The target is a DUF2236 domain-containing protein from Micromonospora.

Target sequence, possibly a single domain of the protein: MAWTYTPRVPTETAAPDAAFGWGPLAAFHYLLAAEEGIDLSQMHDFGGYRPWDSVETPMRLLFDLDYINGDHPTSSYPAVATRLREIHGRWSTGTFAGDSPRFDGWRQYLTVRLKQLAHVVDECIRIDTRIAVR

Starting binder sequence: MSKKEFLEEAIEALKALAEEAAGEDFFDEDMIKEVKKREAEDLKNLLNSKEFSGDEISEEEAEKLAKKFQRRLLFQLFKKSQ

In silico complex, binder last:
């Protein structure tokens, strides 16, 4: 898997994850950014120059690889989980802010992965640990 | 690992990813060639910059940088296909 969100737990500890291949990951970040009103083409690490710390939404956590794998504060996790569930509700009814025909065949897959990611955030809250990408 | 070894491996991974993308009906072959070339050049320039002095890169930093460029390559292809 190219990109997996997971709680930071010891290697042998079972934990939920949300794993993406590269194509689905890029589509996931594109569609998620559209829900949040983020123009990814402007952003650092997506080919633009806008720094991620200028983004006000706590959902920044899910895009910014340096931040998510660093010592970020966890106080925003309930807001992130709530927002993911709101977006999951929208996607479950076929409502995508950034939709296009090129995502045909991926919508259900990404909706399932969005729910899995919300579970990962919930687990991080429950066991008091930070999320990471591996 | 050496930066030269990492660069060679990362460029091959970007090429493989671009070839997988070429199997999709959304992407024109000339577009894939241009984005692949640009991303490979940008990675090379970054590794030769002041941020990466010396001849070595840690496995953790290499893995992170590879993830950034692979995601960026696919995002650039999606953007150009609009």
């Amino acid at each position: 898997m190219a990109w997996t969100y997971t709680p930071r737990v010891p290697t042998e500890t079972a934990a939920p994850d949300a794993a993406f291949g590269w194509g689905p990951l890029a589509a996931f970040h594109y569609l998620l950014a559209a829900e949040e009103g983020i123009d990814l083409s402007q952003m650092h690490d997506f080919g633009g120059y806008r720094p991620w710390d200028s983004v006000e939404t706590p959902m920044r956590l899910l895009f910014d690889l340096d931040y998510i794998n660093g010592d970020h504060p966890t106080s925003s996790y309930p807001a992130v989980a709530t927002r993911l569930r709101e977006i999951h509700g929208r996607w479950s009814t076929g409502t995508f802010a950034g939709d296009s025909p090129r995502f045909d065949g991926w919508r259900q897959y990404l909706t399932v992965r969005l729910k899995q990611l919300a579970h990962v955030v919930d687990e991080c809250i429950r066991i008091d640990t930070r999320i990471a990408v591996r | 690992m050496s930066k030269k070894e990492f660069l060679e491996e990362a460029i091959e991974a970007l090429k493989a990813l671009a070839e997988e993308a070429a199997g999709e009906d959304f992407f024109d072959e000339d577009m894939i060639k241009e984005v692949k070339k640009r991303e490979a050049e940008d990675l090379k320039n970054l590794l030769n910059s002041k941020e990466f002095s010396g001849d070595e890169i840690s496995e953790e930093e290499a893995e992170k940088l590879a993830k950034k460029f692979q995601r960026r390559l696919l995002f650039q292809l999606f953007k150009k296909s609009q």

All structures and binding outcomes described here come from computation, and none has been measured.

## Candidate 1: positions 70 and 72

The first candidate has lysine in place of both Gln70 and Arg72, in the binder's third helix. Gln70 packs against and hydrogen-bonds to target Trp22, while Arg72 rests on target Phe46 and Gly47. The pair is predicted to improve binding, and this candidate replaces the starting design as the reference.

Lys70 lies against Trp22 without the hydrogen bond, and Lys72 touches only Phe46. Lysine's aliphatic stem may suit these aromatic neighbours, but a gain with fewer contacts is hard to explain or to assign to either mutation.

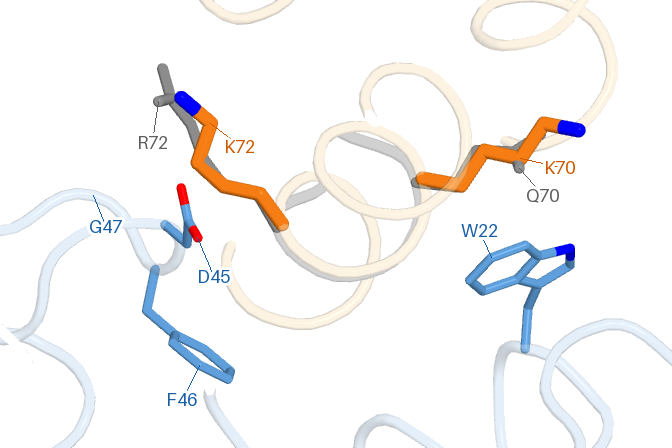
Lysines in place of Gln70 and Arg72 near target Trp22, Phe46 and Gly47, with old side chains gray, new ones orange and target residues blue. The close-ups each come from a single predicted structure, whose polar contacts are dashed; the text goes by what most predictions agree on, which may be fewer bonds.

## Candidate 2: positions 37 and 78

Glutamate goes in place of Lys37, a second-helix residue with no steady target contact, and leucine in place of Phe78, which packs on target Arg102 from the third helix. The candidate ranks better, and both mutations carry forward.

Glu37 also stays off the target, while Leu78 meets target Tyr30. Binder Phe26 and Phe27 now reach target Gly23, and the backbone of binder Lys79 hydrogen-bonds to Arg102. The smaller leucine may let the surrounding residues settle closer, although the charge reversal at 37 could also contribute.

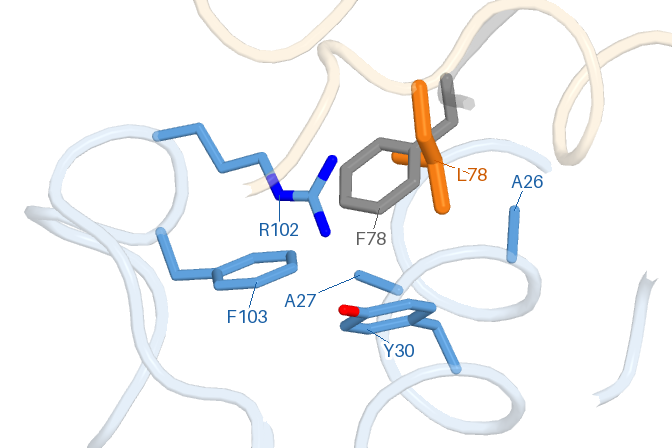
Leucine in place of Phe78, with target Ala26, Ala27, Tyr30, Arg102 and Phe103.

## Candidate 3: positions 43 and 72

This candidate carries phenylalanine in place of Leu43, which has no steady target contact in the second helix, and arginine in place of Lys72, which packs on target Phe46. It is expected to be a much weaker binder than the reference and is dropped.

Arg72 regains target Gly47 and Phe43 remains off the interface, but binder Phe26, Phe27 and Lys79 lose contacts. Since arginine merely restores the starting residue, the bulky Phe43 may be disturbing the binder's own packing. It is not tested alone.

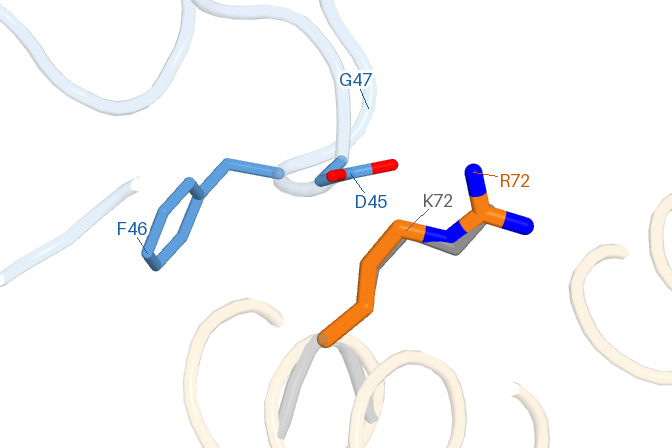
Arginine in place of Lys72, with target Asp45, Phe46 and Gly47.

## Candidate 4: positions 17 and 80

Phenylalanine is introduced in place of Leu17, which packs on target Trp22 from the first helix. It is paired with arginine in place of Lys80, a third-helix residue that only grazes target Arg102. The result is inferior by the score, so neither is kept.

Phe17 still meets Trp22, and Arg80 has no lasting contact. The binder's loop residue Phe26 loses target Gly23, Arg102 and Trp106, which suggests that one of the larger side chains shifts the loop.

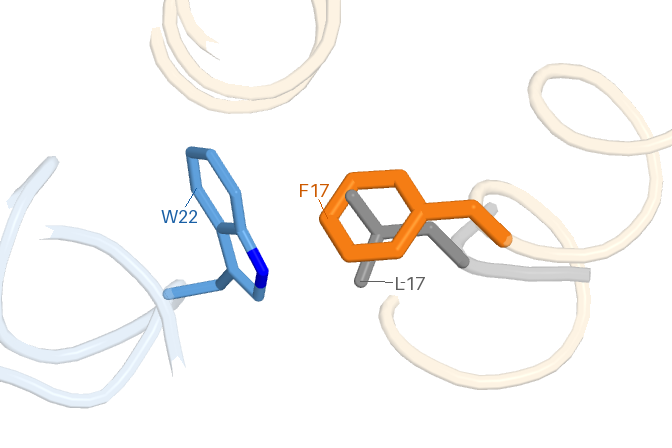
Phenylalanine in place of Leu17, beside target Trp22.

## Candidate 5: positions 27 and 79

The mutations are leucine in place of Phe27, a loop residue resting on target Gly23, and tyrosine in place of Lys79, which packs on target Arg102 and hydrogen-bonds to it through the backbone. The candidate is predicted to bind worse, and the reference stands.

Leu27 no longer holds a target contact, and Tyr79 lies against target Ser41 instead of Arg102. Binder Phe26 also leaves target Gly23 and Trp106. Either the looser loop or the replacement of a flexible cation by a rigid ring could be responsible.

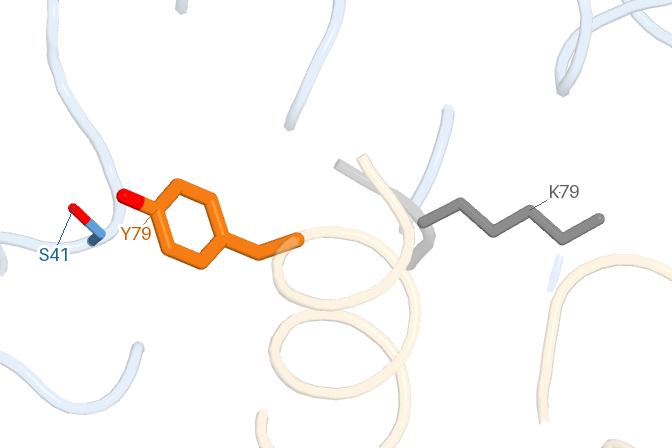
Tyrosine in place of Lys79 near target Ser41, with the old binder laid onto the new pose.

## Candidate 6: positions 67 and 76

The third helix receives methionine in place of Lys67 and alanine in place of Gln76. Lys67 hydrogen-bonds to the backbone of target Ala2 and Arg134 and packs on target Trp3, Trp22 and Leu65. Gln76 hydrogen-bonds to the backbone of target Phe46. Together the mutations are predicted to impair binding and are discarded.

Met67 packs on Trp3, Trp22 and Arg134, while Ala76 has no steady contact. Neither side chain can donate a hydrogen bond, so lost bonds to the target backbone are a likely cause, with each position's share unknown.

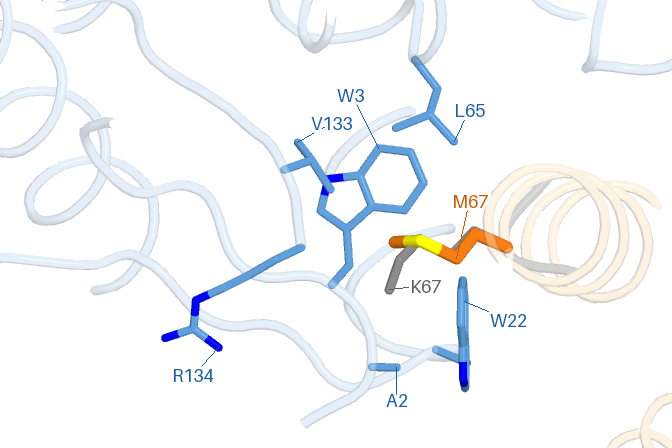
Methionine in place of Lys67, with target Ala2, Trp3, Trp22, Leu65 and Arg134.

## Candidate 7: positions 24 and 75

Here phenylalanine stands in place of Glu24, a loop residue that just brushes target Gly23. Valine stands in place of Phe75, which covers target Leu40, Ser41 and Phe46 from the third helix. The candidate ranks about the same, leaving the reference unchanged.

Phe24 reaches target Trp106. Val75 keeps Leu40 and Phe46 and exchanges Ser41 for target Ala26. A gain in the loop may offset a cost from the smaller side chain at 75, or both mutations may be nearly neutral.

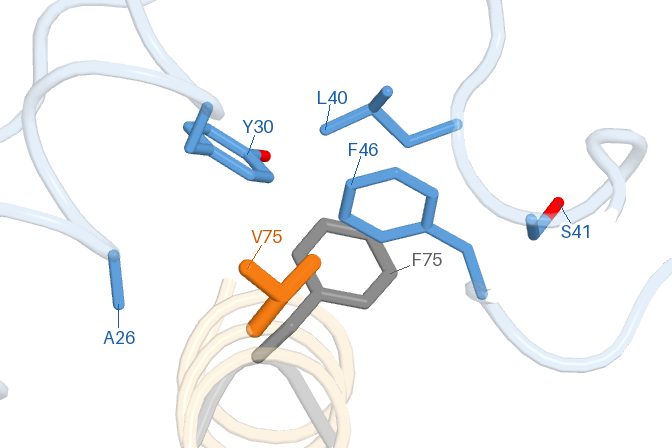
Valine in place of Phe75, with target Ala26, Leu40, Ser41 and Phe46.

## Candidate 8: position 79

The only mutation is methionine in place of Lys79, whose contacts are packing and a backbone hydrogen bond with target Arg102. This candidate ranks worse and is set aside.

Met79 moves to target Tyr30, and the backbone bond to Arg102 passes to binder Leu78. The binder's Phe26 and Phe27 both lose target Gly23. Methionine is about as long as lysine but uncharged, so this position may prefer a charged end, in keeping with the tyrosine of candidate 5.

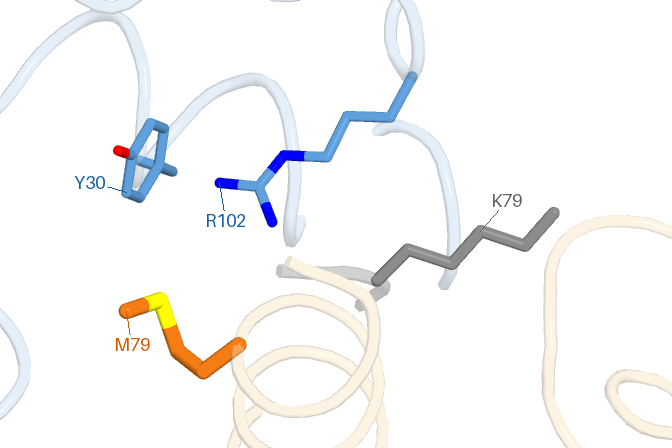
Methionine in place of Lys79 near target Tyr30 and Arg102, with the old binder laid onto the new pose.

## Candidate 9: position 74

This candidate has aspartate in place of Leu74, which lies against target Trp22 in the middle of the third helix. It is predicted to bind far worse and is not retained.

The complex cannot be modelled with confidence, so no new contacts can be described. A short, charged side chain probably cannot replace leucine's hydrophobic packing and would be costly to shield from water. Aspartate also tends to destabilize helices.

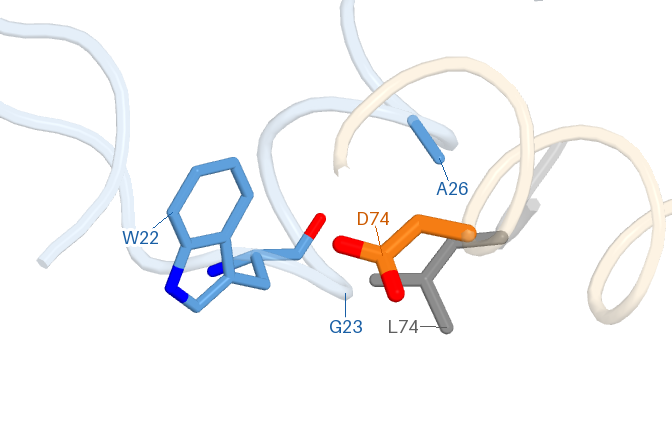
Aspartate in place of Leu74, with target Trp22, Gly23 and Ala26.

## Candidate 10: position 24

The binder loop takes isoleucine in place of Glu24, which makes only glancing contact with target Gly23. The candidate is superior by the score and becomes the reference.

Ile24 packs on target Trp106, as binder Phe26 gives up that contact and both Phe26 and Phe27 leave Gly23. In the third helix, binder Lys67, Arg71 and Leu74 gain packing on target Arg134, Trp22 and Gly23, respectively. A nonpolar side chain probably suits the tryptophan ring better than a carboxylate does. Phe24 reaches the same ring in candidate 7, where the accompanying valine may mask a benefit.

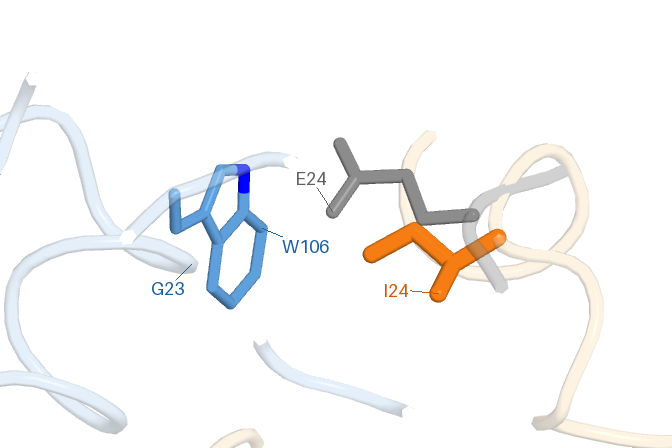
Isoleucine in place of Glu24, with target Gly23 and Trp106.

## Candidate 11: position 82

At the binder's C-terminus, leucine is tried in place of Gln82, which hydrogen-bonds to target Tyr30 and packs on Tyr30 and target Arg102. The candidate is expected to be a weaker binder, so glutamine stays.

Leu82 keeps the packing and adds target Phe103, but cannot form the hydrogen bond. Binder Leu78 shifts from target Ala27 toward Tyr30 and Phe103 and loses its backbone bond to Arg102. The added hydrophobic contact apparently does not repay these polar losses.

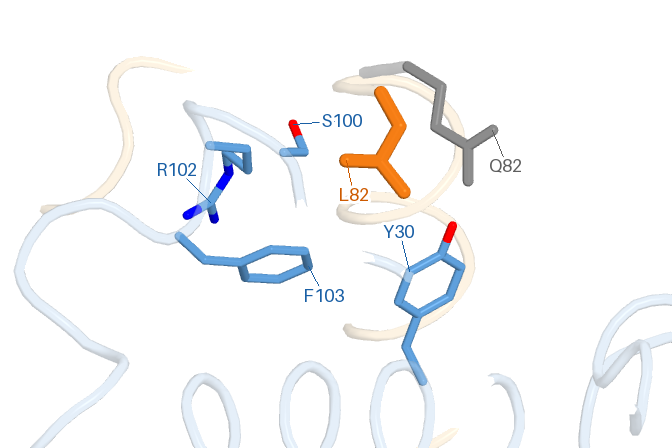
Leucine in place of Gln82, with target Tyr30, Arg102 and Phe103.

## Candidate 12: positions 10 and 79

Threonine in place of Ala10, a first-helix residue without steady target contact, is combined with methionine in place of Lys79, which in this reference packs on target Ser41. The combination is predicted to impair binding and is not adopted.

Thr10 stays clear of the target. Met79 again turns to target Tyr30, and binder Gln82 loses its hydrogen bond to that residue. Given candidate 8, methionine could account for the decline, though a cost from threonine is not excluded.

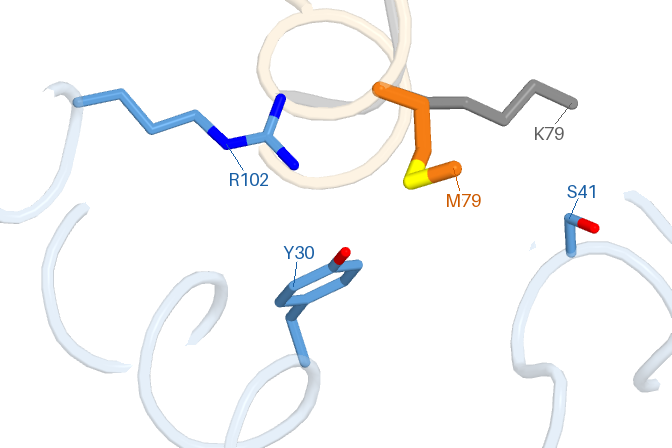
Methionine in place of Lys79, with target Tyr30, Ser41 and Arg102.

## Candidate 13: position 74

Alanine goes in place of Leu74, which now packs on both Trp22 and Gly23 of the target. The candidate ranks far worse, and leucine is retained.

Ala74 still touches Trp22 but loses Gly23, and binder Leu78 slides from target Ala27 to Tyr30. Alanine is uncharged and favors helices, so the likely problem is unfilled space. Together with the aspartate result, this points to a need for hydrophobic bulk.

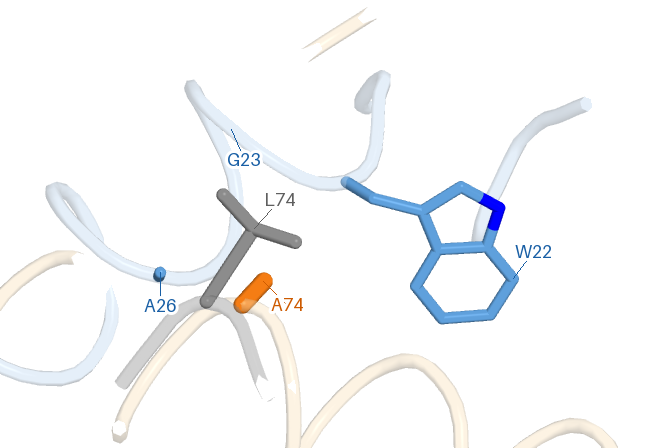
Alanine in place of Leu74, with target Trp22, Gly23 and Ala26.

## Candidate 14: position 63

This candidate places asparagine in the third helix in place of Glu63, which has no steady contact with the target. Predicted binding is essentially unchanged, and the reference stays.

Asn63 is likewise out of contact, and the interface is unaltered. The negative charge here seems to matter little.

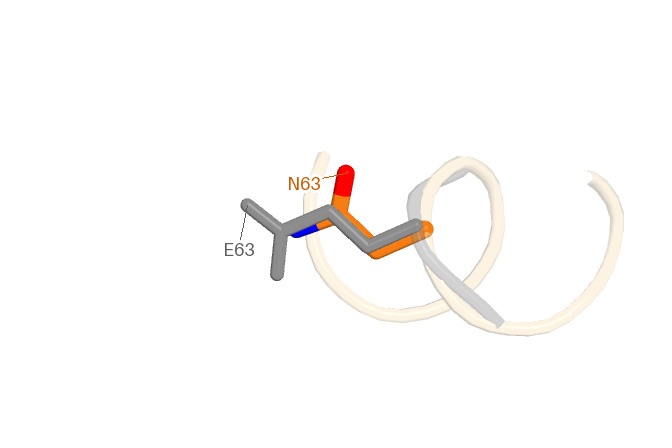
Asparagine in place of Glu63, with no target residue near enough to be drawn.

## Candidate 15: positions 64 and 82

The mutations are isoleucine in place of Lys64 and leucine in place of Gln82. Lys64, in the third helix, packs on target Leu65 and Asp66 and forms a salt bridge with the aspartate. Gln82 hydrogen-bonds to target Tyr30 and packs on it and target Arg102. The candidate is inferior by the score and goes no further.

Ile64 keeps only Leu65, and Leu82 again trades the hydrogen bond for target Phe103. Losing the salt bridge is plausibly unfavorable, but Leu82 already ranks worse alone, so any separate cost is uncertain.

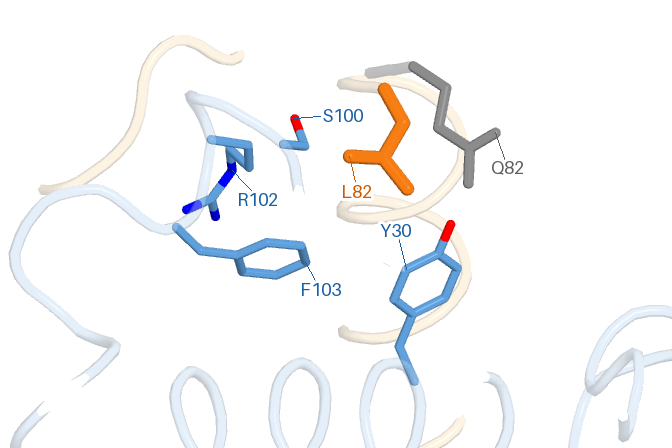
Leucine in place of Gln82, beside target Tyr30, Ser100, Arg102 and Phe103.

## Candidate 16: positions 6 and 79

Valine in place of Phe6, which has no steady target contact in the first helix, accompanies methionine in place of Lys79, which rests on target Ser41. The candidate is expected to be a far weaker binder and is dropped.

Val6 remains off the interface. Met79 meets target Tyr30, binder Gln82 loses its hydrogen bond there, and binder Leu78 leaves target Ala26 and Ala27 for Tyr30, Arg102 and Phe103. The decline exceeds those of the other Met79 candidates, suggesting that Phe6 helps support the binder's fold.

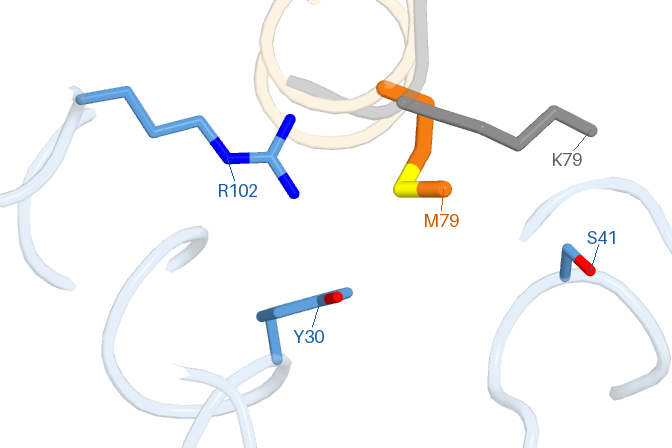
Methionine in place of Lys79, near target Tyr30, Ser41 and Arg102.

## Candidate 17: positions 71 and 74

The third helix takes asparagine in place of Arg71 and phenylalanine in place of Leu74. Arg71 packs on target Trp3, Trp22, Leu25, His29 and Phe46, and hydrogen-bonds to His29 and the backbone of target Phe63. Leu74 covers target Trp22 and Gly23. The candidate is about level with the reference by the score and does not replace it.

Asn71 touches only Trp3, while Phe74 keeps leucine's partners. Binder Lys67 loses its bonds to target Ala2 and Arg134 and gains one to Trp3. The contacts do not explain how so much loss is tolerated. The larger ring at 74 may compensate, or Arg71 may contribute less than its contacts imply.

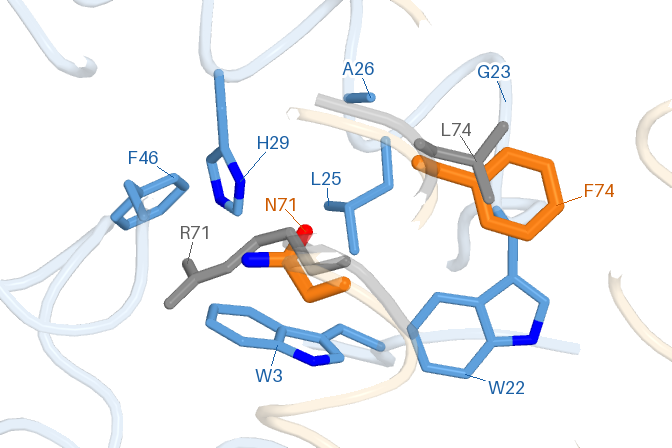
Asparagine in place of Arg71 and phenylalanine in place of Leu74, with target Trp3, Trp22, Gly23, Leu25, His29 and Phe46.

## The resulting design

Candidate 10 is the best overall. It carries Ile24, Glu37, Lys70, Lys72 and Leu78, has a confidently modelled interface, and is predicted to bind far better than the starting design.

Final binder sequence: MSKKEFLEEAIEALKALAEEAAGIDFFDEDMIKEVKEREAEDLKNLLNSKEFSGDEISEEEAEKLAKKFKRKLLFQLLKKSQ

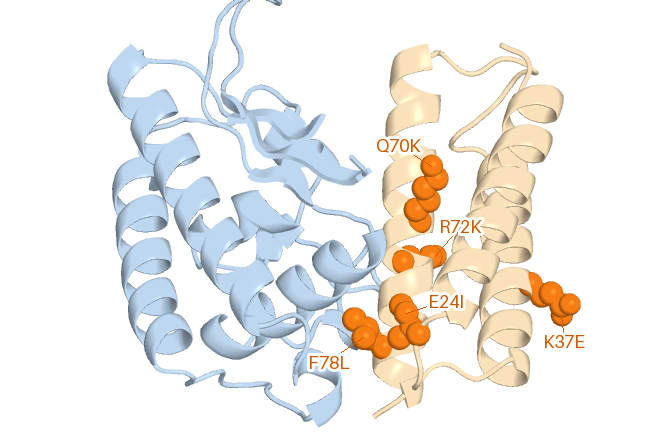
The final complex, with the target pale blue, the binder pale orange and side chains that differ from the start as orange spheres.

## What the predictions favor

The predictions favor a binder whose third helix lays hydrophobic side chains along the target. Position 74 needs bulk against target Trp22 and Gly23: leucine serves, phenylalanine is tolerated alongside Asn71, and alanine and aspartate are strongly disfavored. Binder Leu17 and Lys70 also cover Trp22, Phe75 and Lys72 meet target Phe46, and Leu78 sits on target Ala26 and Ala27. In the loop, isoleucine at 24 against target Trp106 is the one gain isolated to a single mutation.

Around this packing, the favored side chains are polar. Binder Lys64 and Lys68 form salt bridges with target Asp66, and Lys68 also with Asp45, while binder Lys67, Arg71 and Gln76 hydrogen-bond to the target backbone. None is tested alone, and Arg71 is replaceable at least in combination with Phe74. The evidence is more direct for lysine over methionine at 79, and for glutamine over leucine at 82, beside target Tyr30.

The predictions argue against trading these polar contacts for extra hydrophobic surface. They also suggest caution in resizing binder Phe6 and Leu43, which make no steady target contact but are mutated in candidates that rank far worse.